# Designing a minibinder against FidL-like protein

The target was FidL-like protein from Enterobacteriaceae.

Target sequence: MTRDEQILPSTLCITKKNKTGTVALSGTWQQGNRESKSIRRNIEYTWIENYDTAHLTSKKVNKFEIMDQVDDDRLAQLIPDFYVFPEKSVSYNILKQGKHAFILSIGNRAIMHCAR

Starting binder sequence: DDERRELRFMLAMQINDLRELMEVARDTRRKGREGEISPEEARRQLEMLRQFMKTAIQRILDLLEEIAN

In silico complex, binder last:
């Protein structure tokens, strides 16, 4: 993401015991002080955990077309393909891992807030 | 504690998401009544909204279950 573009970290994931999960992505894309556009989609994924790392692979990207207004090609220039297309992978560190909740991150930057 | 606070934060965000979907549903019904969109388009949008609302509700229920345990 560039500094004048905002996609707020409203990414909530719920993981299931069968190595699947969903992440809700919402936010606002804005270029400079011009038009803003909404992002609203749910990504169904599979995942594996290796020690302190989670590897997620998208399976289905469900766009709420009324509120998901950013072209996929534009969005793919700004965020990982995992959120845009099926069968794309992303890897994150696992932080603050608890019994019921954890955070997926890049370094110390929180990316997803997850519930088990 | 920290973990329970995190779950409550996520619950609040998901409830807000559902509230926003309900507002869009209200707007869609209004637009159909006022002829801004056709009745058929209104029905199509409301069906899509129903699916997203169903997912949001299930996610809220999942969070509530985790908080209770």
């Amino acid at each position: 993401m560039t500094r004048d573009e905002q996609i707020l970290p409203s990414t909530l994931c719920i993981t299931k015991k069968n190595k699947t999960g969903t992440v809700a992505l919402s936010g606002t894309w804005q270029q400079g002080n011009r038009e803003s556009k909404s992002i609203r989609r749910n990504i169904e994924y599979t995942w594996i955990e290796n020690y302190d790392t989670a590897h997620l692979t998208s399976k289905k990207v469900n766009k709420f077309e009324i509120m998901d207004q950013v072209d996929d090609d534009r969005l793919a220039q700004l965020i990982p393909d995992f959120y845009v297309f099926p069968e794309k992978s992303v890897s994150y560190n696992i932080l603050k891992q608890g019994k019921h909740a954890f955070i997926l991150s890049i370094g110390n930057r929180a990316i997803m807030h997850c519930a088990r | 504690d920290d973990e329970r606070r995190e779950l409550r934060f996520m619950l609040a965000m998901q409830i807000n998401d559902l509230r926003e979907l309900m507002e869009v549903a209200r707007d869609t019904r209004r637009k159909g009544r006022e002829g801004e969109i056709s009745p058929e388009e209104a029905r199509r949008q409301l069906e899509m909204l129903r699916q997203f609302m169903k997912t949001a509700i299930q996610r809220i229920l999942d969070l509530l279950e985790e908080i209770a345990n």

Every structure and binding outcome here was predicted by computation, with nothing measured experimentally.

## Trial 1

Carrying glutamate 6 to phenylalanine and leucine 21 to valine, the binder was predicted to interact more weakly than the reference (the best design so far, here the starting one). Glu6 had hydrogen-bonded to target His113, and Leu21 had rested against target Phe64. Phenylalanine cannot make that bond and valine has less reach, but the variant could not be placed reliably, so neither explanation was confirmed.

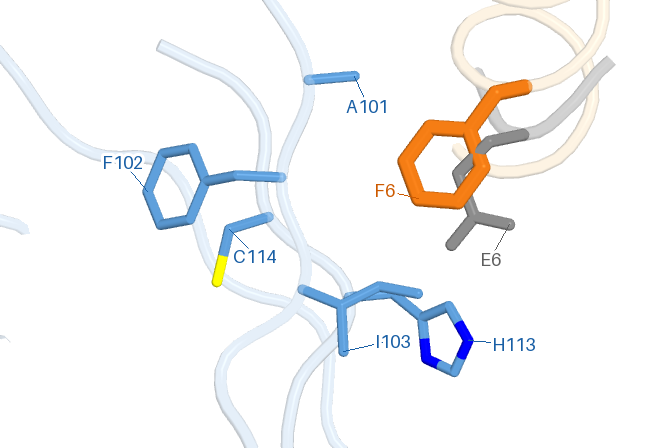
Glutamate 6 to phenylalanine near target His113 and Ile103, with the old side chain gray, the new one orange and target residues blue. Throughout, dashed lines are the polar contacts of just the one model drawn; only those that persist from model to model count as bonds in the text.

## Trial 2

With aspartate 17 to tyrosine, methionine 48 to glutamate and aspartate 62 to leucine, the binder was predicted to bind less readily than the reference. The aspartates had formed salt bridges with target Arg40 and Lys16, respectively, while Met48 had lain against target Phe64 and Glu65. No dependable pose emerged, though removing the partners of those positive charges was a plausible cost.

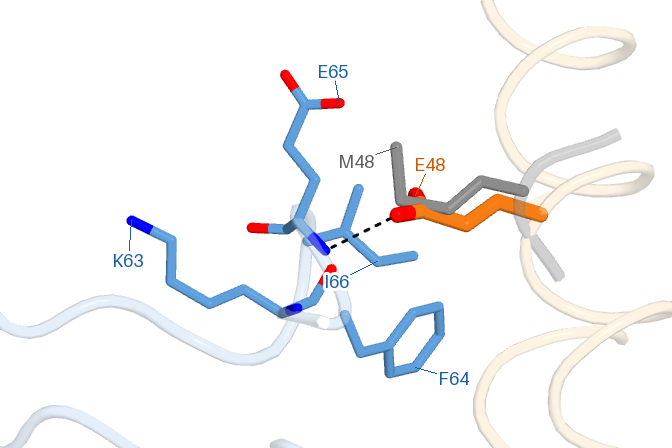
Methionine 48 to glutamate beside target Phe64 and Glu65.

## Trial 3

In the variant with methionine 48 to tyrosine and arginine 59 to leucine, predicted recognition was poorer than in the reference. Arg59 had leaned on target Ile14 and hydrogen-bonded to Thr22 and the backbone of Leu12 and Thr22. Leucine cannot supply such bonds, and tyrosine is bulkier than methionine. With the pose uncertain, either mutation could have been responsible.

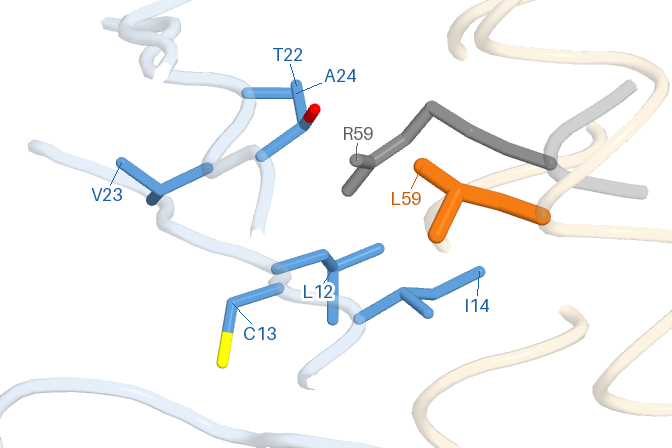
Arginine 59 to leucine near target Leu12, Ile14 and Thr22.

## Trial 4

The form with threonine 28 to valine and methionine 48 to glutamate was predicted to grip about as tightly as the reference, which stayed in place. Val28 only grazed target Ile66. Glu48 kept methionine's contacts with target Phe64 and Glu65 and added a hydrogen bond to the Glu65 backbone, but brought like charges together, so bonding and repulsion may have cancelled. Elsewhere, binder Asp62 and Glu66 lost their packing with target Ile14 and His100, respectively.

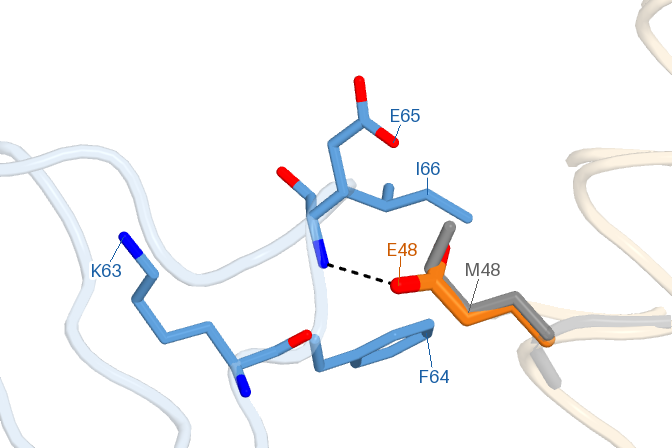
Methionine 48 to glutamate with target Lys63, Phe64, Glu65 and Ile66.

## Trial 5

Carrying phenylalanine 9 to arginine, valine 24 to alanine and arginine 59 to isoleucine, the binder formed a far weaker predicted interaction than the reference. Phe9 had lain against target His113, and Val24 had brushed the target's Phe64, Ile66 and Met67. The new contacts could not be established. As in trial 3, a hydrocarbon side chain had replaced the hydrogen-bonding Arg59, making that loss a recurring suspect.

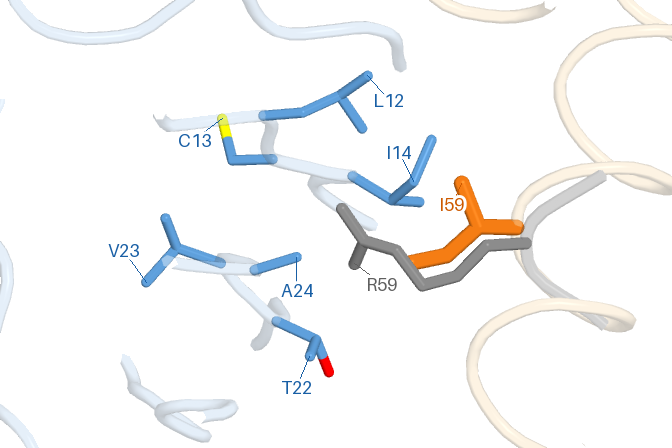
Arginine 59 to isoleucine near target Leu12, Ile14 and Thr22.

## Trial 6

With methionine 10 to serine and arginine 44 to leucine, the binder was expected to bind far less readily than the reference. Met10 had nestled among target Leu12, His113, Cys114 and Ala115, and Arg44 had formed a salt bridge with target Glu65. No trustworthy pose was found, but serine was probably too small to fill methionine's place, and leucine has no charge to offer.

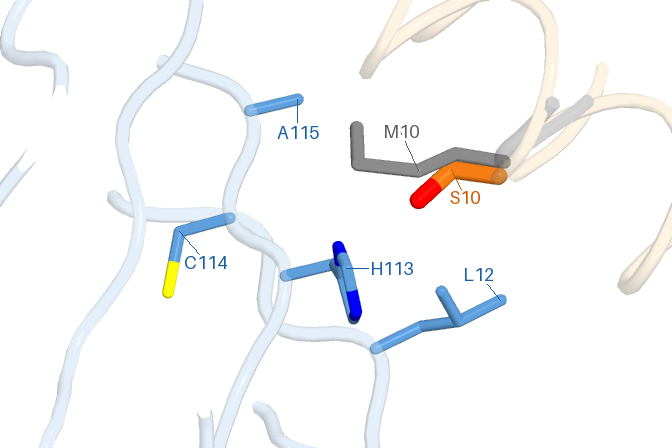
Methionine 10 to serine among target Leu12, His113, Cys114 and Ala115, with the variant laid onto the earlier design's pose.

## Trial 7

In the variant with methionine 13 to arginine, arginine 44 to lysine and leucine 63 to tryptophan, computed recognition was poorer than in the reference. Met13 had contacted target Leu12, and Leu63 had just reached target Ile14 and Ala115. Lysine preserved the charge that had paired with target Glu65. Tryptophan may have been too bulky, but the uncertain pose left the cause open.

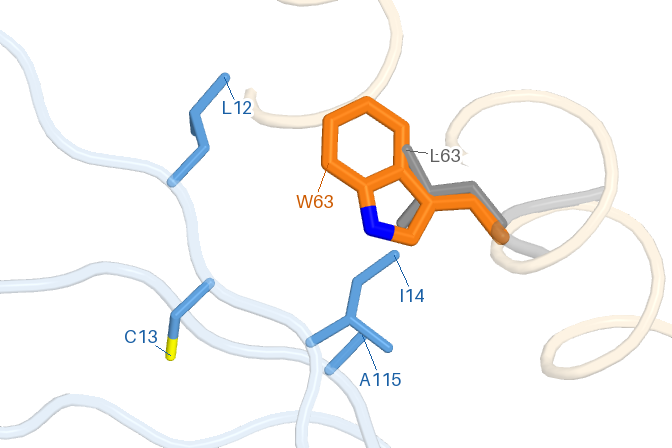
Leucine 63 to tryptophan near target Ile14 and Ala115.

## Trial 8

The form with leucine 21 to tyrosine and methionine 48 to glutamine was predicted to grip far more tightly and became the reference. Tyr21 kept leucine's contact with target Phe64 and added a hydrogen bond to target Arg40. Gln48 still lay against target Phe64 and Glu65, and now bonded to the backbone of Lys63 and Glu65.

Both mutations thus added hydrogen bonds while preserving packing, and glutamine avoided the like-charge pairing seen in trial 4. Their separate contributions were unknown. Binder Arg59 also shifted, giving up its backbone bonds for a bond to target Asn42 and contact with Ala24.

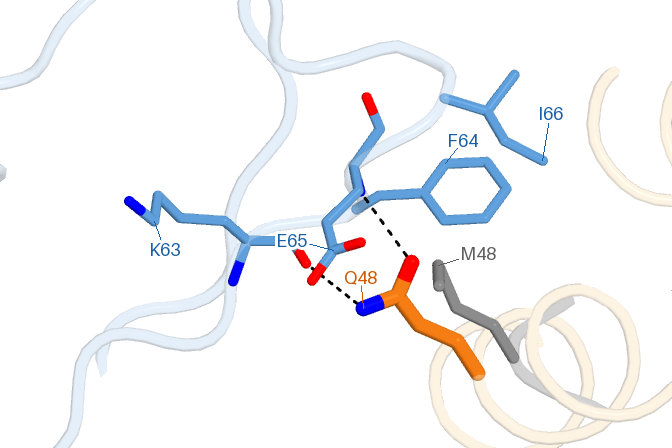
Methionine 48 to glutamine beside target Lys63, Phe64 and Glu65.

## Trial 9

Carrying glutamate 3 to leucine, glutamine 14 to valine and glutamate 66 to aspartate, the binder had a much weaker modelled interaction than the reference. Glu3 had hydrogen-bonded to the target backbone at Lys99, His100 and Ala101, which a leucine side chain cannot do. Glu66 had bonded to target His100, perhaps beyond aspartate's reach, whereas Gln14 had made only glancing contacts. Without a reliable pose, these remained inferences.

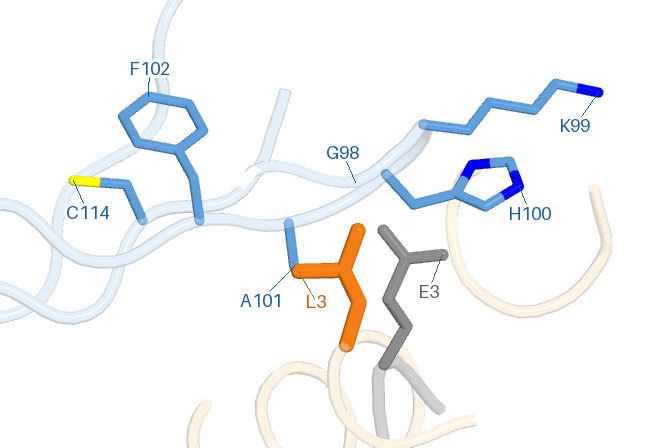
Glutamate 3 to leucine near target Lys99, His100 and Ala101, with the variant laid onto the earlier design's pose.

## Trial 10

With leucine 7 to isoleucine, glutamine 48 to arginine and phenylalanine 52 to methionine, the binder was predicted to bind far less readily than the reference. Phe52 had spanned target Arg41, Asn42, Asn62, Lys63 and Phe64, but Met52 reached only Phe64. Ile7 lost target Ala101 and Ala115. Arg48 lost contact with target Glu65 despite their opposite charges, and binder Arg44 lost its salt bridge there too. The fit appeared to have loosened along both helices.

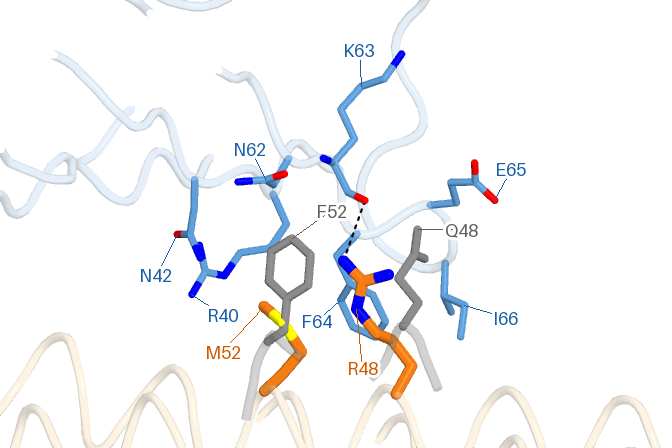
Phenylalanine 52 to methionine and glutamine 48 to arginine near target Asn42, Lys63, Phe64 and Glu65.

## Trial 11

In the variant with aspartate 62 to glutamate and leucine 63 to alanine, predicted recognition was far poorer than in the reference. Both original residues had pressed against target Ile14, and neither replacement did. Glu62 retained the salt bridge with target Lys16, suggesting that the charge pair could not make up for uncovering this hydrophobic side chain.

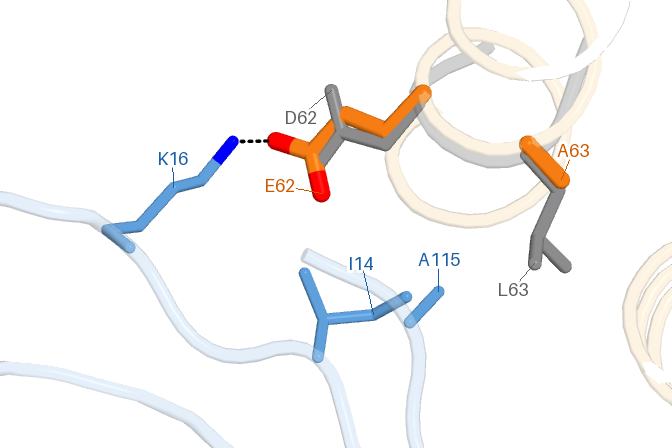
Aspartate 62 to glutamate and leucine 63 to alanine beside target Ile14 and Lys16.

## Trial 12

The form with aspartate 62 to tyrosine and asparagine 69 to threonine had a far looser predicted grip than the reference. Tyr62 touched target Ile14 and Arg116 and bonded to the Arg116 backbone. However, the salt bridge with target Lys16 disappeared, as did binder Leu63's contact with Ile14. Position 69 stayed marginal to the interface, so the losses around position 62 seemed the likelier cause.

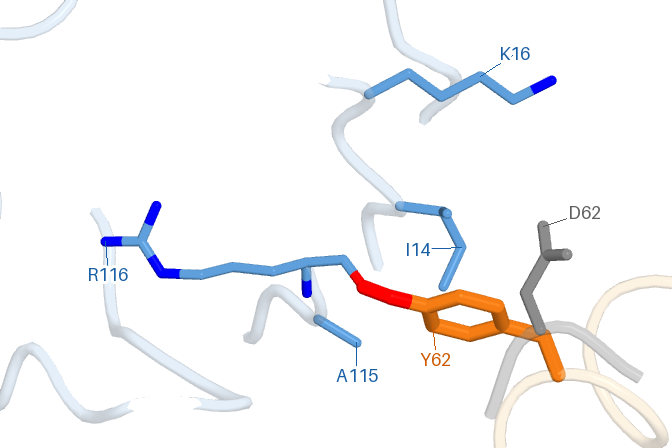
Aspartate 62 to tyrosine near target Ile14, Lys16 and Arg116.

## Trial 13

Carrying arginine 44 to asparagine and arginine 59 to isoleucine, the binder was predicted to interact far more weakly than the reference. Asn44 made no lasting contact where arginine had paired with target Glu65. Ile59 still touched target Ile14, but lost Ala24 and the hydrogen bonds to Thr22 and Asn42. Both sites apparently benefited from arginine's long reach and polar tip, though their effects were not separated.

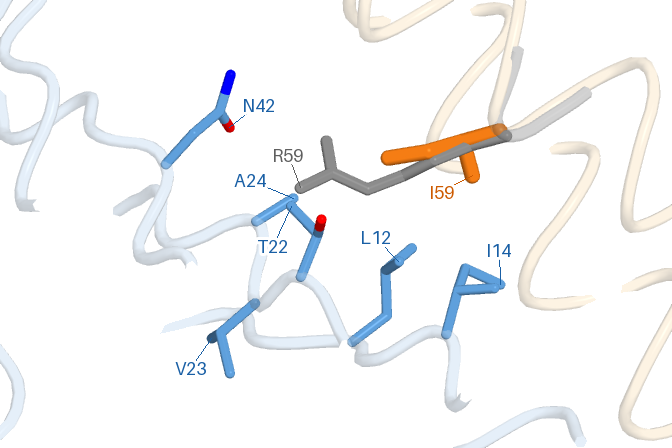
Arginine 59 to isoleucine among target Ile14, Thr22, Ala24 and Asn42.

## Trial 14

With glutamate 6 to arginine and glutamine 45 to phenylalanine, the binder was predicted to bind more readily and became the reference. Arg6 exchanged glutamate's contacts with target His113 for a hydrogen bond to the backbone of target Lys96. Phe45 kept the contact with target Ile66 and extended it to Glu65, plausibly because a ring offers more nonpolar surface. Nearby, binder Gln48 traded its Lys63 backbone bond for a further bond to Glu65. Either mutation could have driven the gain.

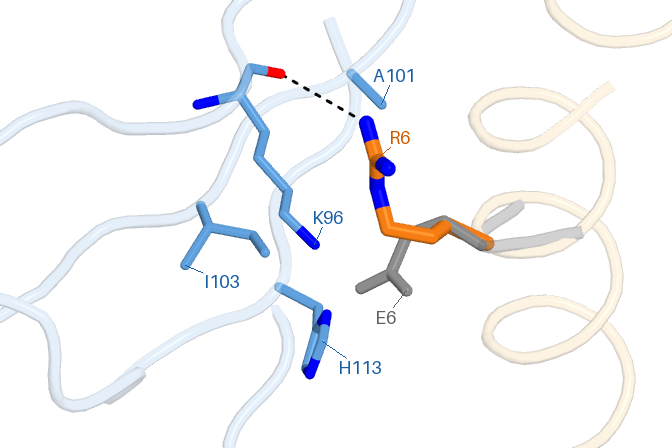
Glutamate 6 to arginine near target Lys96, Ile103 and His113.

## Trial 15

In the variant with methionine 10 to leucine, aspartate 17 to tyrosine and glutamine 58 to glutamate, computed recognition was poorer than in the reference. Leu10 reached the same target residues as methionine, and position 58 had no stable contact before or after. Tyr17 bonded to target Ser26 and lay against Arg40, but gave up aspartate's salt bridge with Arg40. That was the clearest loss and echoed trial 2, although a subtler misfit of leucine remained possible.

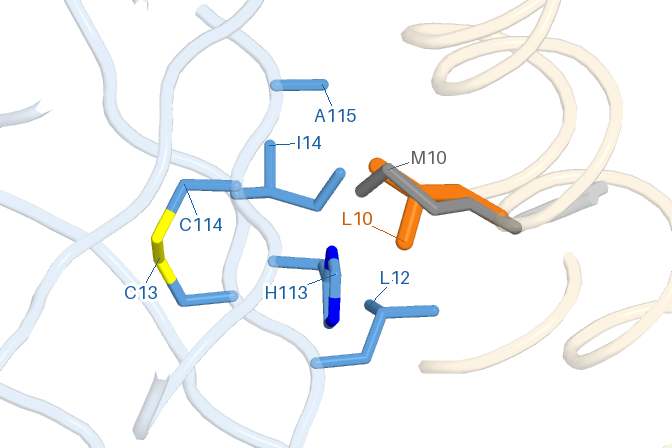
Methionine 10 to leucine among target Leu12, His113, Cys114 and Ala115.

## Trial 16

The form with methionine 13 to glutamate, glutamate 34 to alanine and leucine 49 to alanine was predicted to grip more tightly and became the reference. Glu13 only skimmed target Ser10 and Leu12, where methionine had rested on Leu12. Position 34 stayed off the interface, and Ala49 still touched target Phe64. Binder Tyr21 gained packing with target Arg40 and Met67, while binder Glu20 lost Met67. A small resettling may have helped, but the contacts did not clearly explain the gain.

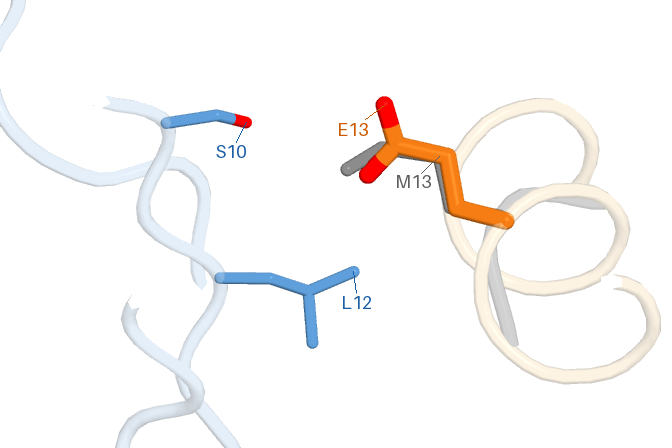
Methionine 13 to glutamate near target Ser10 and Leu12.

## Trial 17

Carrying methionine 10 to threonine and glutamate 13 to aspartate, the binder formed a far weaker predicted interaction than the reference. Thr10 kept target Leu12 but lost His113, Cys114 and Ala115, while Asp13 lost an already faint contact. Binder Arg6 and Leu7 also let go of target Lys96 and Ala101, respectively. As with serine in trial 6, a small polar residue at position 10 probably left this part of the interface underfilled.

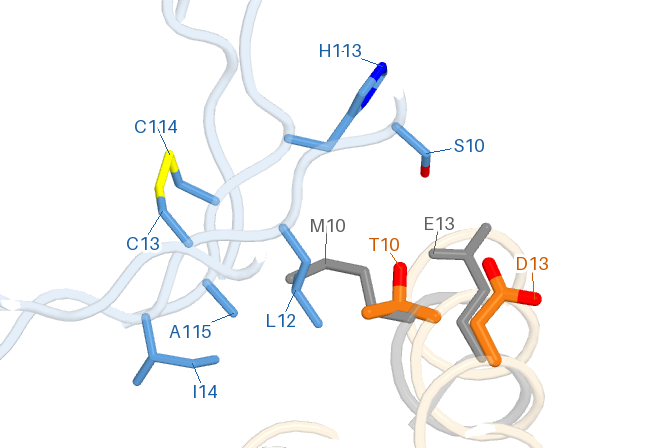
Methionine 10 to threonine and glutamate 13 to aspartate near target Ser10, Leu12, His113 and Ala115.

## Trial 18

With phenylalanine 52 to methionine and leucine 63 to glutamine, the binder was expected to bind far less readily than the reference. Met52 retained target Arg40, Arg41, Asn42 and Phe64 but lost Asn62 and Lys63. Gln63 still touched target Ile14, though with a more polar side chain. Binder Arg6 also switched its bond from target Lys96 to Gln97. Together with trial 10, this suggested that methionine could not replace the broad ring at position 52, although that mutation was never tested alone.

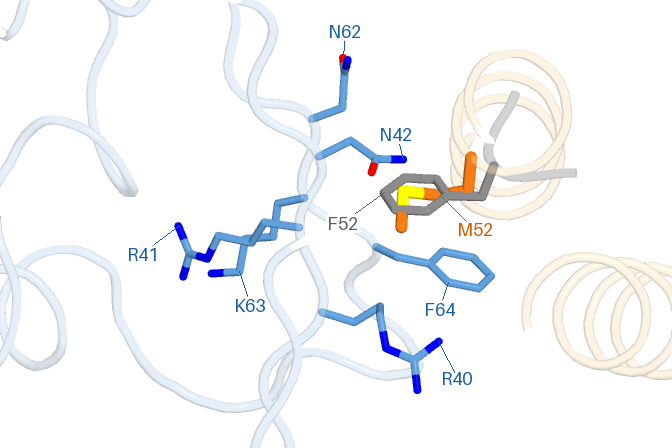
Phenylalanine 52 to methionine among target Arg40, Asn42, Asn62, Lys63 and Phe64.

## The final design

The best design came from trial 16 and also carried the mutations from trials 8 and 14. It was predicted to bind far better than the starting binder, with a confidently modelled interface.

Final binder sequence: DDERRRLRFMLAEQINDLREYMEVARDTRRKGRAGEISPEEARRFLEQARQFMKTAIQRILDLLEEIAN

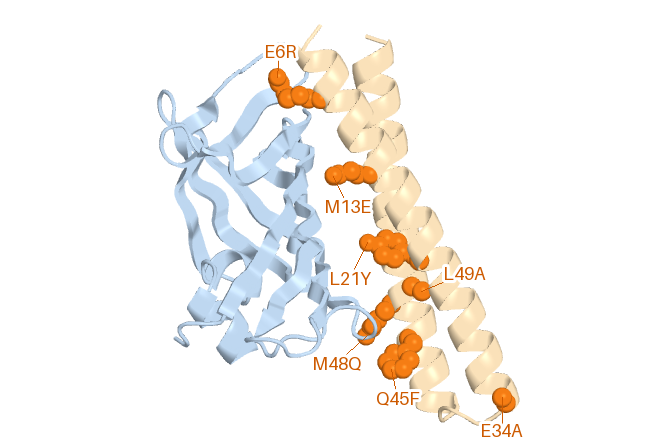
The whole final complex, with the target pale blue, the binder pale orange and side chains that differ from the start as orange spheres.

## What the target wants from a binder

The predictions favored close packing around target Phe64 and Ile66, combined with hydrogen bonds. Binder Phe52 and Phe45 supplied broad rings, Tyr21 added a bond to target Arg40, and neutral Gln48 bonded to target Glu65. Elsewhere, they favored a long nonpolar side chain at binder position 10, reaching target Leu12 and His113 to Ala115, with Leu7 beside it and Leu63 against target Ile14.

The favored designs also matched the target's charges, pairing binder Asp17 and Glu20 with Arg40, Arg44 with Glu65, and Asp62 with Lys16. Long polar side chains supplied further hydrogen bonds: binder Arg59 to target Thr22 and Asn42, Glu3 and Glu66 around target His100, and Arg6 to the target's Lys96 backbone.

The predictions argued against small polar residues at binder position 10, methionine at 52, hydrocarbon side chains at 59, uncovering target Ile14, and trading salt bridges for bulk. Because every trial combined mutations, these preferences are inferences, firmest where the same pattern recurred.